# A nanobody against a bacterial NIPSNAP domain

The surface this nanobody covered on its target, a bacterial NIPSNAP domain-containing protein, combined a largely hydrophobic helical face with an adjoining stretch of loop. In the starting design, CDR1 lay against a helix, CDR2 spanned helices and loop, and CDR3 ran along the loop, pairing backbone to backbone.

Target sequence: MDVQFGKLGAALEIIKEWGAEKKKSSGFAKSTGGVVYTGYIGVSAAHIVDEYVFNSLDEFEKALADMAQPQFKPFAERMAQVIIPGTQKWQIFKIIG

Starting nanobody: QVQLVESGGGLVQAGGSLRLSCAASGRTLFIGLMGWFRQAQGKEREFVATIEWFFGQKYYTNSVKGRFTISRDDATNTVYLQMNSLKPEDTAIYYCAAKLLGDYRDYRSASAYDYWGQGTQVTVSS

Modelled complex:
Amino acid sequence: MDVQFGKLGAALEIIKEWGAEKKKSSGFAKSTGGVVYTGYIGVSAAHIVDEYVFNSLDEFEKALADMAQPQFKPFAERMAQVIIPGTQKWQIFKIIG
Amino acid sequence: QVQLVESGGGLVQAGGSLRLSCAASGRTLFIGLMGWFRQAQGKEREFVATIEWFFGQKYYTNSVKGRFTISRDDATNTVYLQMNSLKPEDTAIYYCAAKLLGDYRDYRSASAYDYWGQGTQVTVSS
């Protein structure tokens, strides 16, 4: 996802706080979670990747369902204010080796 | 699979209001976008509004901004389209559409959406 001009610091703060709540009170606690990247070379510095690894699709699905809980809604609303619309992208990979 | 069921269409006088509902059922946990398209007689299906499921961002076509409001109820997997200040040019079949998690770049394009409802007719008389 890409953040609005001048909003990168705010977006990273929200992701940090949201990540802590995810690990505390959801199925994301079962993940190898919360690795956050920004662009460095060949990728915009305003581009953010939030990466998690799960042991199964079922665990990922459960963790997504937990995001509907009310403690997560304020984080999603705050992120919505800083993301460039239409830049959200989801990529789900299967680890082979 | 995901099933989408629209309701709330009908006949209304210009300047009036309607609220459309779309309930999603089935394998809904991977829905990323859910929203509305419309198709007037003899025209292509056009984007009206969509809501991004995770962040709650709302997107509208320019001709409905300020008049239409998209909203959702997470508990029932339902989206609503509140249509105010209706005009005769809003007359169309309104379709609910859902997109699975993925690349949202093409959210205005009907071809980007994976599941569709049957449609509900909205007729605005002058």
């Amino acid at each position: 996802m890409d953040v609005q001009f001048g909003k990168l610091g705010a977006a990273l703060e929200i992701i940090k706080e949201w990540g802590a709540e995810k690990k505390k009170s959801s199925g994301f606690a079962k993940s190898t979670g919360g690795v956050v990247y920004t662009g460095y070379i060949g990728v915009s510095a305003a581009h953010i990747v939030d990466e998690y690894v799960f042991n199964s699709l079922d665990e990922f699905e459960k963790a997504l369902a937990d995001m509907a809980q009310p403690q997560f809604k304020p984080f999603a609303e705050r992120m919505a204010q800083v993301i460039i619309p239409g830049t959200q992208k989801w990529q789900i990979f299967k680890i082979i080796g | 699979q995901v099933q989408l069921v629209e309701s709330g269409g009908g006949l209304v006088q210009a300047g009036g209001s309607l609220r459309l509902s779309c309930a999603a059922s089935g394998r809904t946990l991977f829905i990323g976008l859910m929203g509305w398209f419309r198709q007037a007689q003899g025209k292509e299906r056009e984007f009206v509004a969509t809501i991004e499921w995770f962040f709650g961002q709302k997107y509208y076509t320019n001709s409905v901004k300020g008049r239409f409001t998209i909203s959702r109820d997470d508990a029932t997997n339902t989206v609503y389209l509140q249509m105010n200040s209706l005009k005769p040019e809003d007359t169309a079949i309104y379709y609910c559409a859902a997109k699975l998690l993925g690349d949202y770049r093409d959210y205005r394009s009907a071809s980007a959406y994976d599941y569709w409802g049957q449609g509900t007719q909205v007729t605005v008389s002058s």

Residues are numbered sequentially along each chain, not by an antibody scheme. All structures and outcomes here were computed, not measured. Each design was made by substitutions in the binder and compared with the best design so far.

## 1. L29N

L29, in CDR1, rested against target E61 and A65. With L29N, the predicted affinity rose, and the substitution was kept. The asparagine gave up A65 but hydrogen-bonded to E61, so an amide probably suited this acidic spot better than a hydrocarbon. Elsewhere, binder L101 gained contact with target F60.

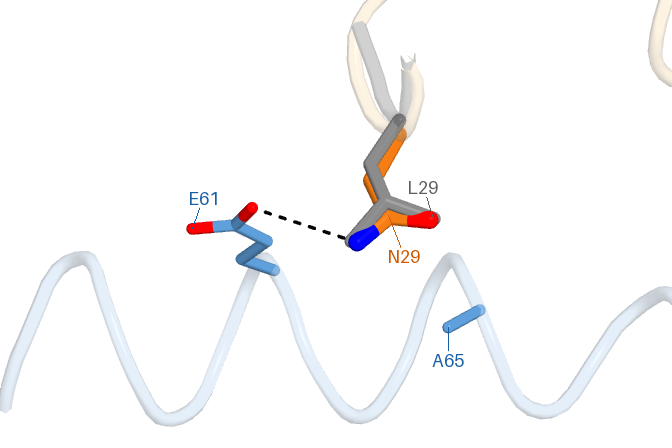
L29N beside target E61 and A65, with the old side chain gray, the new one orange and target residues blue. Dashes in these pictures mark polar contacts in a single prediction; only those that persist from model to model count as bonds in the text.

## 2. L101W

L101, in CDR3, sat among target F60, W90 and I92. After L101W, the binder showed a large loss in predicted affinity, and leucine stayed. No reliable pose emerged, so I could only suspect that the indole was too large for a space that leucine already filled.

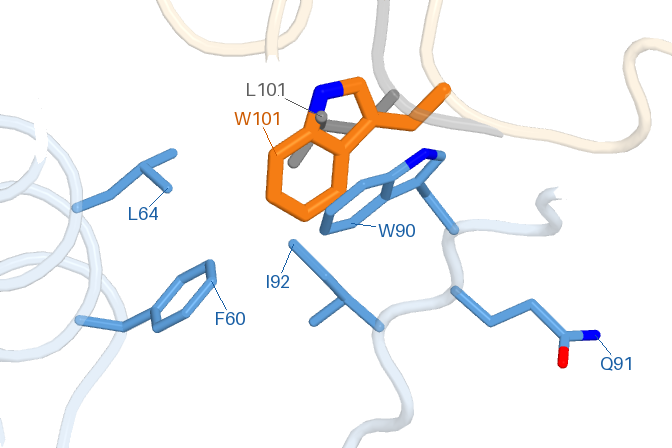
L101W with target F60, L64, W90, Q91 and I92.

## 3. N29W

N29 touched and hydrogen-bonded to target E61. When N29W was applied, computed binding went down, and asparagine was retained. Tryptophan lay against E61 and A65, much as leucine had, without the hydrogen bond. The polar interaction seemed to be worth more here than extra surface.

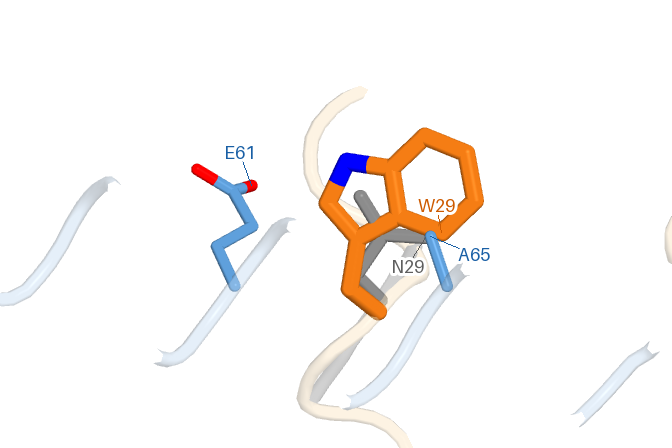
N29W with target E61 and A65.

## 4. F55L

F55, in CDR2, contacted target M1, W18, M79, I83 and Q88. The F55L variant's predicted affinity rose above the best design so far, and it was carried forward. Leucine kept W18, M79 and Q88, exchanging M1 and I83 for A76 and A80. Nearby, binder E52 met Q88, while binder Q57 traded its hydrogen bond to Q88 for one to the I83 backbone. The smaller, branched side chain may have let CDR2 settle more snugly against the helices.

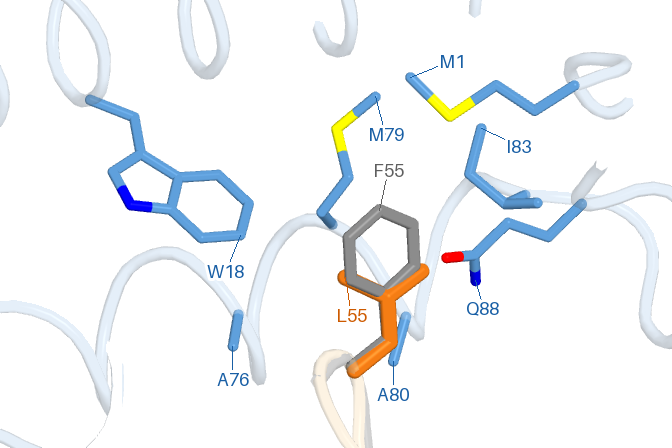
F55L with target M1, W18, A76, M79, A80, I83 and Q88.

## 5. K58T, Y59M and R105V

In CDR2, K58 had no lasting target contact, while Y59 lay on target P85 and G86 and hydrogen-bonded to the G86 backbone. R105, in CDR3, only grazed G86. Modelled binding after these substitutions was stronger, and all three were kept.

M59 retained only P85, T58 stayed clear of the target, and V105 still just brushed G86. Binder L55, Q57 and Y107 gained contacts with target I83, P85 and G86, respectively. Closer seating along the loop might explain the gain, but no one substitution could be credited.

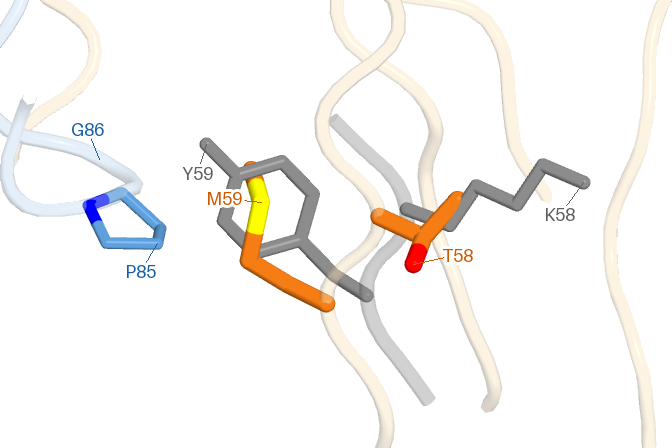
Y59M and K58T with target P85 and G86.

## 6. N29K, E52N and L101E

N29 hydrogen-bonded to target E61, E52 in CDR2 did the same with target Q88, and L101 occupied the F60, W90 and I92 cluster. Predicted binding deteriorated sharply, and the set was dropped.

K29 formed a salt bridge with E61, but binder R27 lost its own. N52 bonded to the side chain and backbone of Q88. E101 bonded to the W90 backbone and left F60 and I92. A carboxylate in that greasy site was a plausible culprit, though this design could not separate the effects.

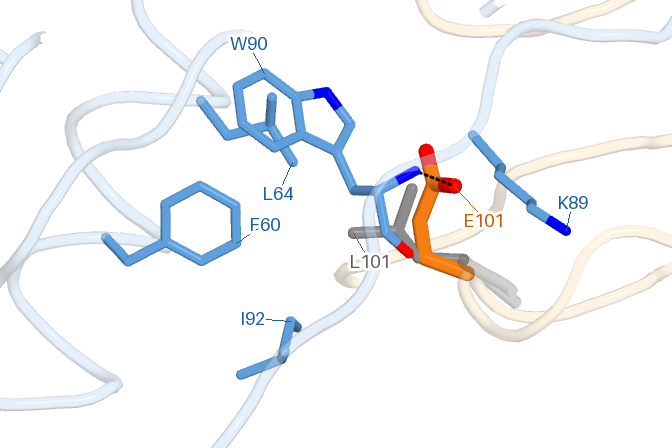
L101E with target F60, L64, K89, W90 and I92.

## 7. N29L, F30S and T58K

N29 held target E61, its neighbor F30 nestled among target L57, F60, E61 and L64, and T58 made no steady contact. With these substitutions, the computed affinity fell, and none was kept. L29 touched only A65, S30 scarcely reached E61, and K58 remained free. Losing both the hydrogen bond and the aromatic packing probably loosened CDR1.

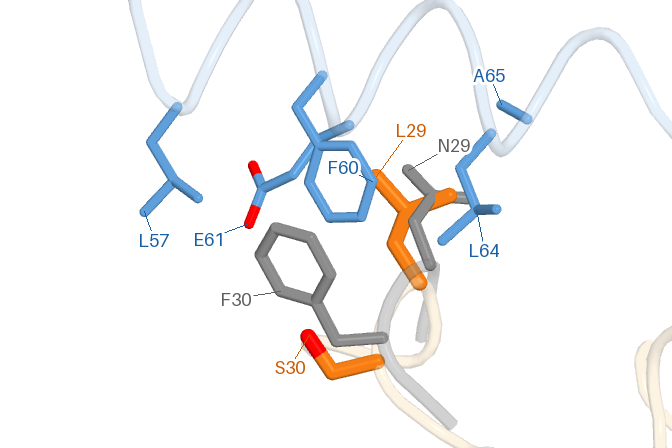
F30S and N29L with target L57, F60, E61, L64 and A65.

## 8. R27T, G102S and Y104T

R27, in CDR1, formed a salt bridge with target E61. In CDR3, G102 and Y104 paired with the backbones of target W90 and Q88, respectively, and Y104 also packed against both residues. After the substitutions, the binder lost predicted affinity, and the variant was set aside.

S102 preserved its backbone bond, but neither threonine held a steady contact. Binder D103 now bonded to the W90 backbone and binder V105 touched target T87, suggesting a CDR3 rearrangement that did not repay the losses.

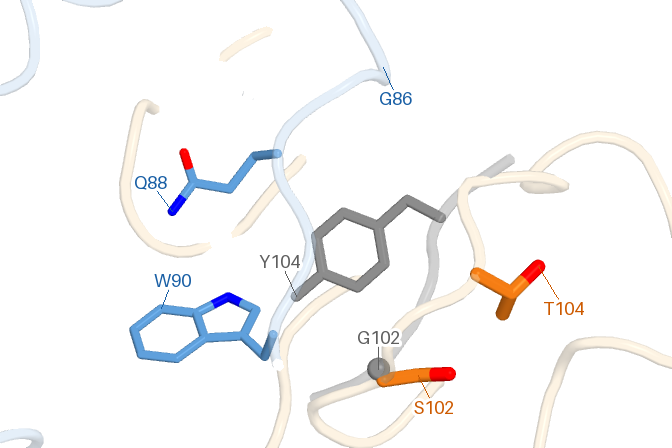
G102S and Y104T with target G86, Q88 and W90.

## 9. D103K

D103, in CDR3, lay against target K89. When D103K was applied, modelled binding dropped steeply, so aspartate stayed. The new lysine only grazed target W90, and binder E52, F54 and L55 each lost an interaction. Repulsion from K89 was a reasonable explanation, although the aspartate had shown no salt bridge to it.

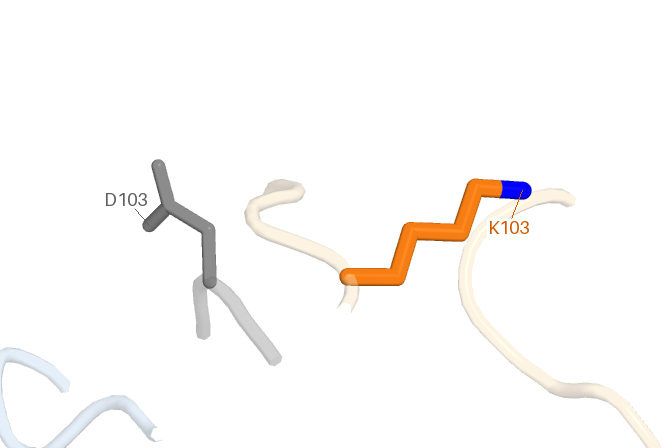
D103K, with the old binder laid onto the new pose and no target residue near enough to draw.

## 10. F54V, G102D and D103Q

F54, in CDR2, packed against target L64, M67 and W90, while G102 paired with the W90 backbone and D103 touched target K89. This variant's predicted affinity sank far below the best design so far, and it was discarded. It had no dependable pose to inspect. A smaller hydrophobe, a side chain in place of glycine and a lost charge beside K89 could each have contributed.

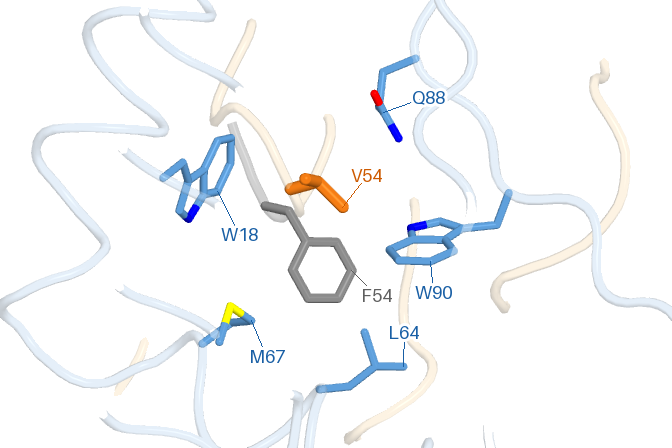
F54V with target W18, L64, M67, Q88 and W90.

## 11. A112S

A112, in CDR3, had no persistent contact with the target. Computed binding after A112S was about the same, and alanine was left in place. Serine made no steady contact either, as one would expect of a small change away from the interface.

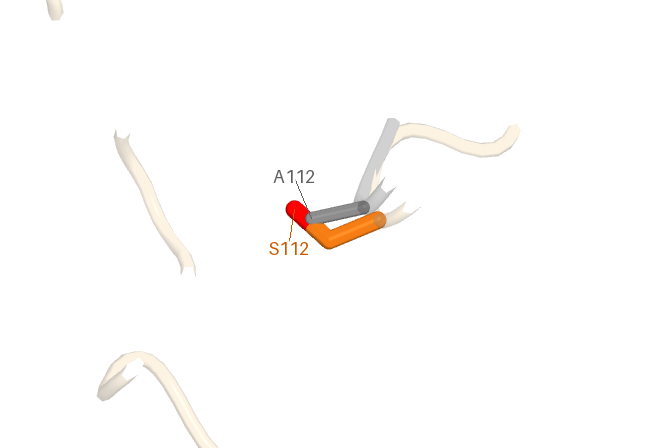
A112S, with no target residue close enough to draw.

## 12. F30R

F30 lay among target L57, F60, E61 and L64. With F30R, predicted binding deteriorated severely, and phenylalanine was retained. The complex could not be modelled with confidence. Despite the nearby E61, the site was mostly hydrophobic and probably accommodated a charged group poorly, in keeping with the decline when serine stood here in design 7.

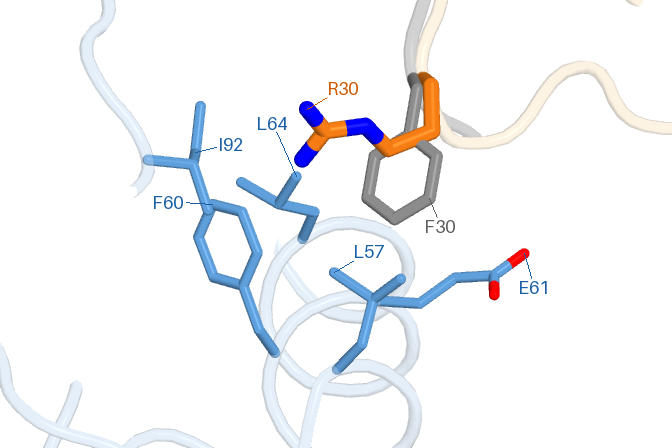
F30R laid onto the earlier design's pose, with target L57, F60, E61, L64 and I92.

## 13. R27W

R27 supplied the salt bridge to target E61. With R27W, the predicted affinity fell sharply, and arginine stayed. No trustworthy pose was found. Tryptophan could not replace the charge pairing, but design 8 had also lost that bridge with a milder decline, so the bulky ring may have added a penalty of its own.

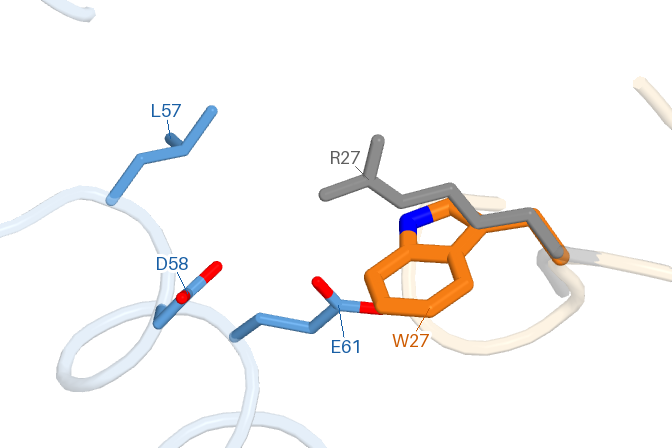
R27W laid onto the earlier design's pose, with target L57, D58 and E61.

## 14. Y104A

Y104 packed against target Q88 and W90 and paired with the Q88 backbone. After Y104A, the binder showed a large loss in computed affinity, and the substitution was rejected. Alanine touched only target T87, and binder D103 lost target K89. The backbone bond vanished even though alanine could in principle make it, suggesting that the ring had helped hold this part of CDR3 in place.

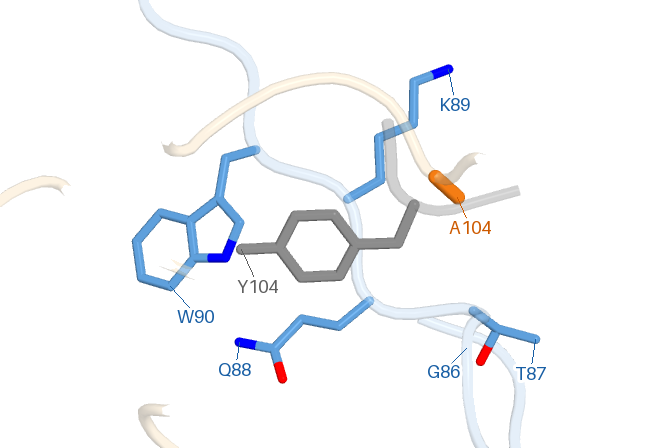
Y104A with target G86, T87, Q88, K89 and W90.

## 15. L101I, G102D and D103W

These consecutive CDR3 residues met the target through L101 on F60, W90 and I92, G102 on the W90 backbone, and D103 on K89. When all three were replaced, predicted binding went down steeply, and the originals were kept. No convincing pose remained to explain why. G102D had also appeared in design 10, but it was never tested alone and could not be singled out.

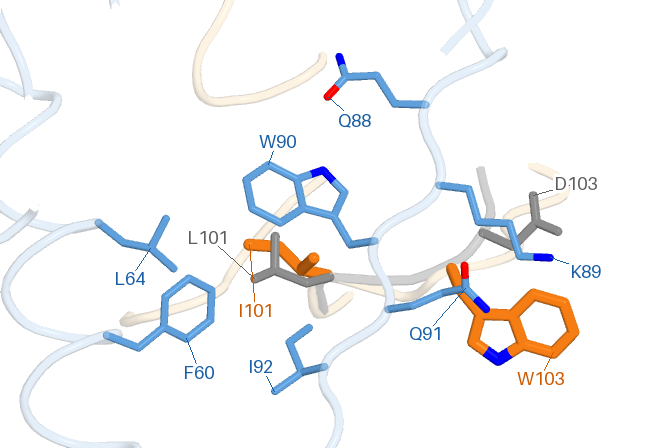
D103W and L101I laid onto the earlier design's pose, with target F60, L64, Q88, K89, W90, Q91 and I92.

## 16. Y104R

Y104 lay against target Q88 and W90, with its backbone bonded to Q88. The Y104R variant's modelled affinity sank below the best design so far, and tyrosine stayed. Arginine formed a salt bridge with target D2, bonded to the T87 backbone and touched T87 and K89. These contacts may have softened the loss relative to alanine, but apparently could not replace the hold on Q88 and W90.

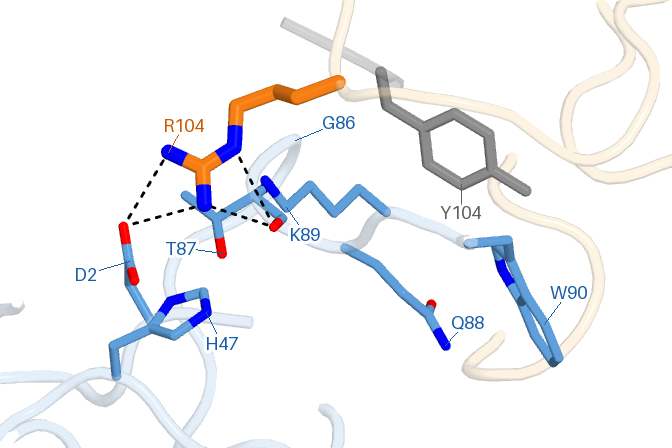
Y104R with target D2, H47, G86, T87, Q88, K89 and W90.

## 17. L101N

L101 filled the space between target F60, W90 and I92. Predicted binding after L101N was much weaker, and leucine was retained. Like glutamate in design 6, asparagine touched W90 and bonded to its backbone while abandoning F60 and I92. Given the tryptophan result too, the site appeared to need both hydrophobicity and moderate size.

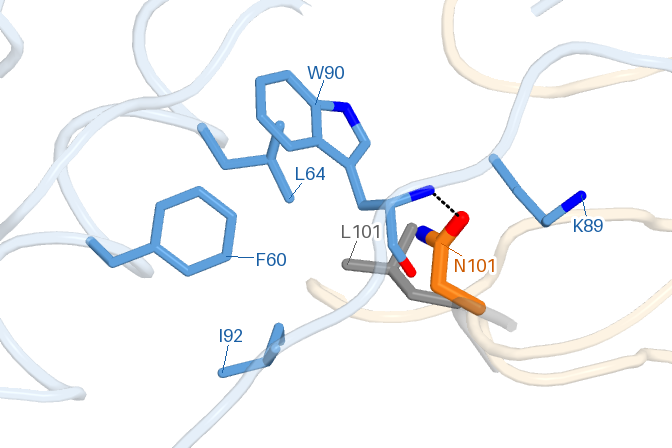
L101N with target F60, L64, K89, W90 and I92.

## 18. R27Y, F54E and L55K

R27 paired with target E61, F54 lay on target L64, M67 and W90, and L55 contacted target W18, A76, M79, A80, I83 and Q88. Computed binding deteriorated greatly, and the set was dropped. No pose was reliable enough to read. Removing a salt bridge while putting charges into hydrophobic sites offered several possible causes, which could not be disentangled.

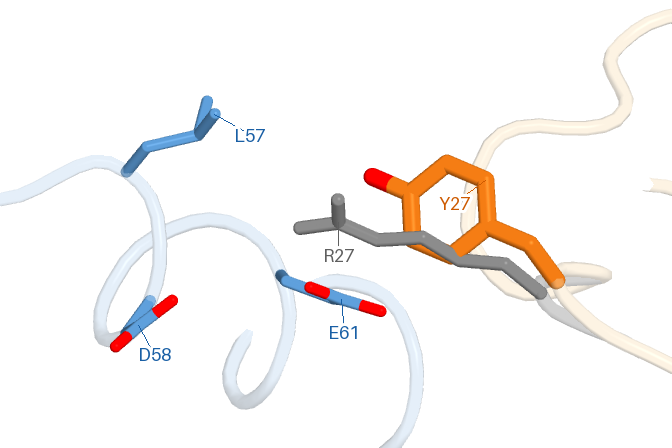
R27Y laid onto the earlier design's pose, with target L57, D58 and E61.

## The final design and what the target wants

The best overall was design 5, carrying L29N, F55L, K58T, Y59M and R105V. Its predicted binding was far better than that of the starting nanobody, with moderate confidence in the modelled interface.

Final nanobody: QVQLVESGGGLVQAGGSLRLSCAASGRTNFIGLMGWFRQAQGKEREFVATIEWFLGQTMYTNSVKGRFTISRDDATNTVYLQMNSLKPEDTAIYYCAAKLLGDYVDYRSASAYDYWGQGTQVTVSS

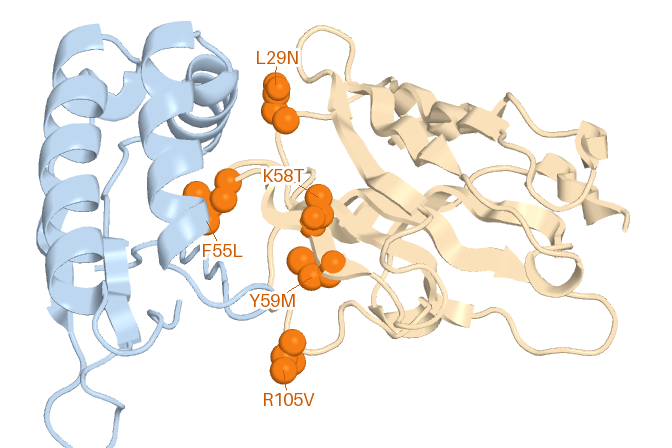
The whole final complex, with the target pale blue, the binder pale orange and side chains that differ from the start as orange spheres.

The predictions favored a hydrophobic center with polar partners at its edges. At the center, they preferred binder F30 against target L57, F60 and L64, binder L101 among target F60, W90 and I92, and leucine over phenylalanine at binder position 55, against target W18 and M79. Binder F54 also belonged to this core, though it was never changed alone.

At the edges, target E61 was best served by the charge of binder R27 and the amide of binder N29. Along the target's Q88 to W90 stretch, the favored arrangement was backbone pairing through binder G102 and Y104, supported by the tyrosine ring, with binder D103 beside target K89.

The predictions argued against tryptophan at binder positions 27, 29 and 101, polar or charged side chains at 30 and 101, lysine at 103, and giving up the ring at 104. New hydrogen bonds or salt bridges did not make up for lost packing around target F60 and W90.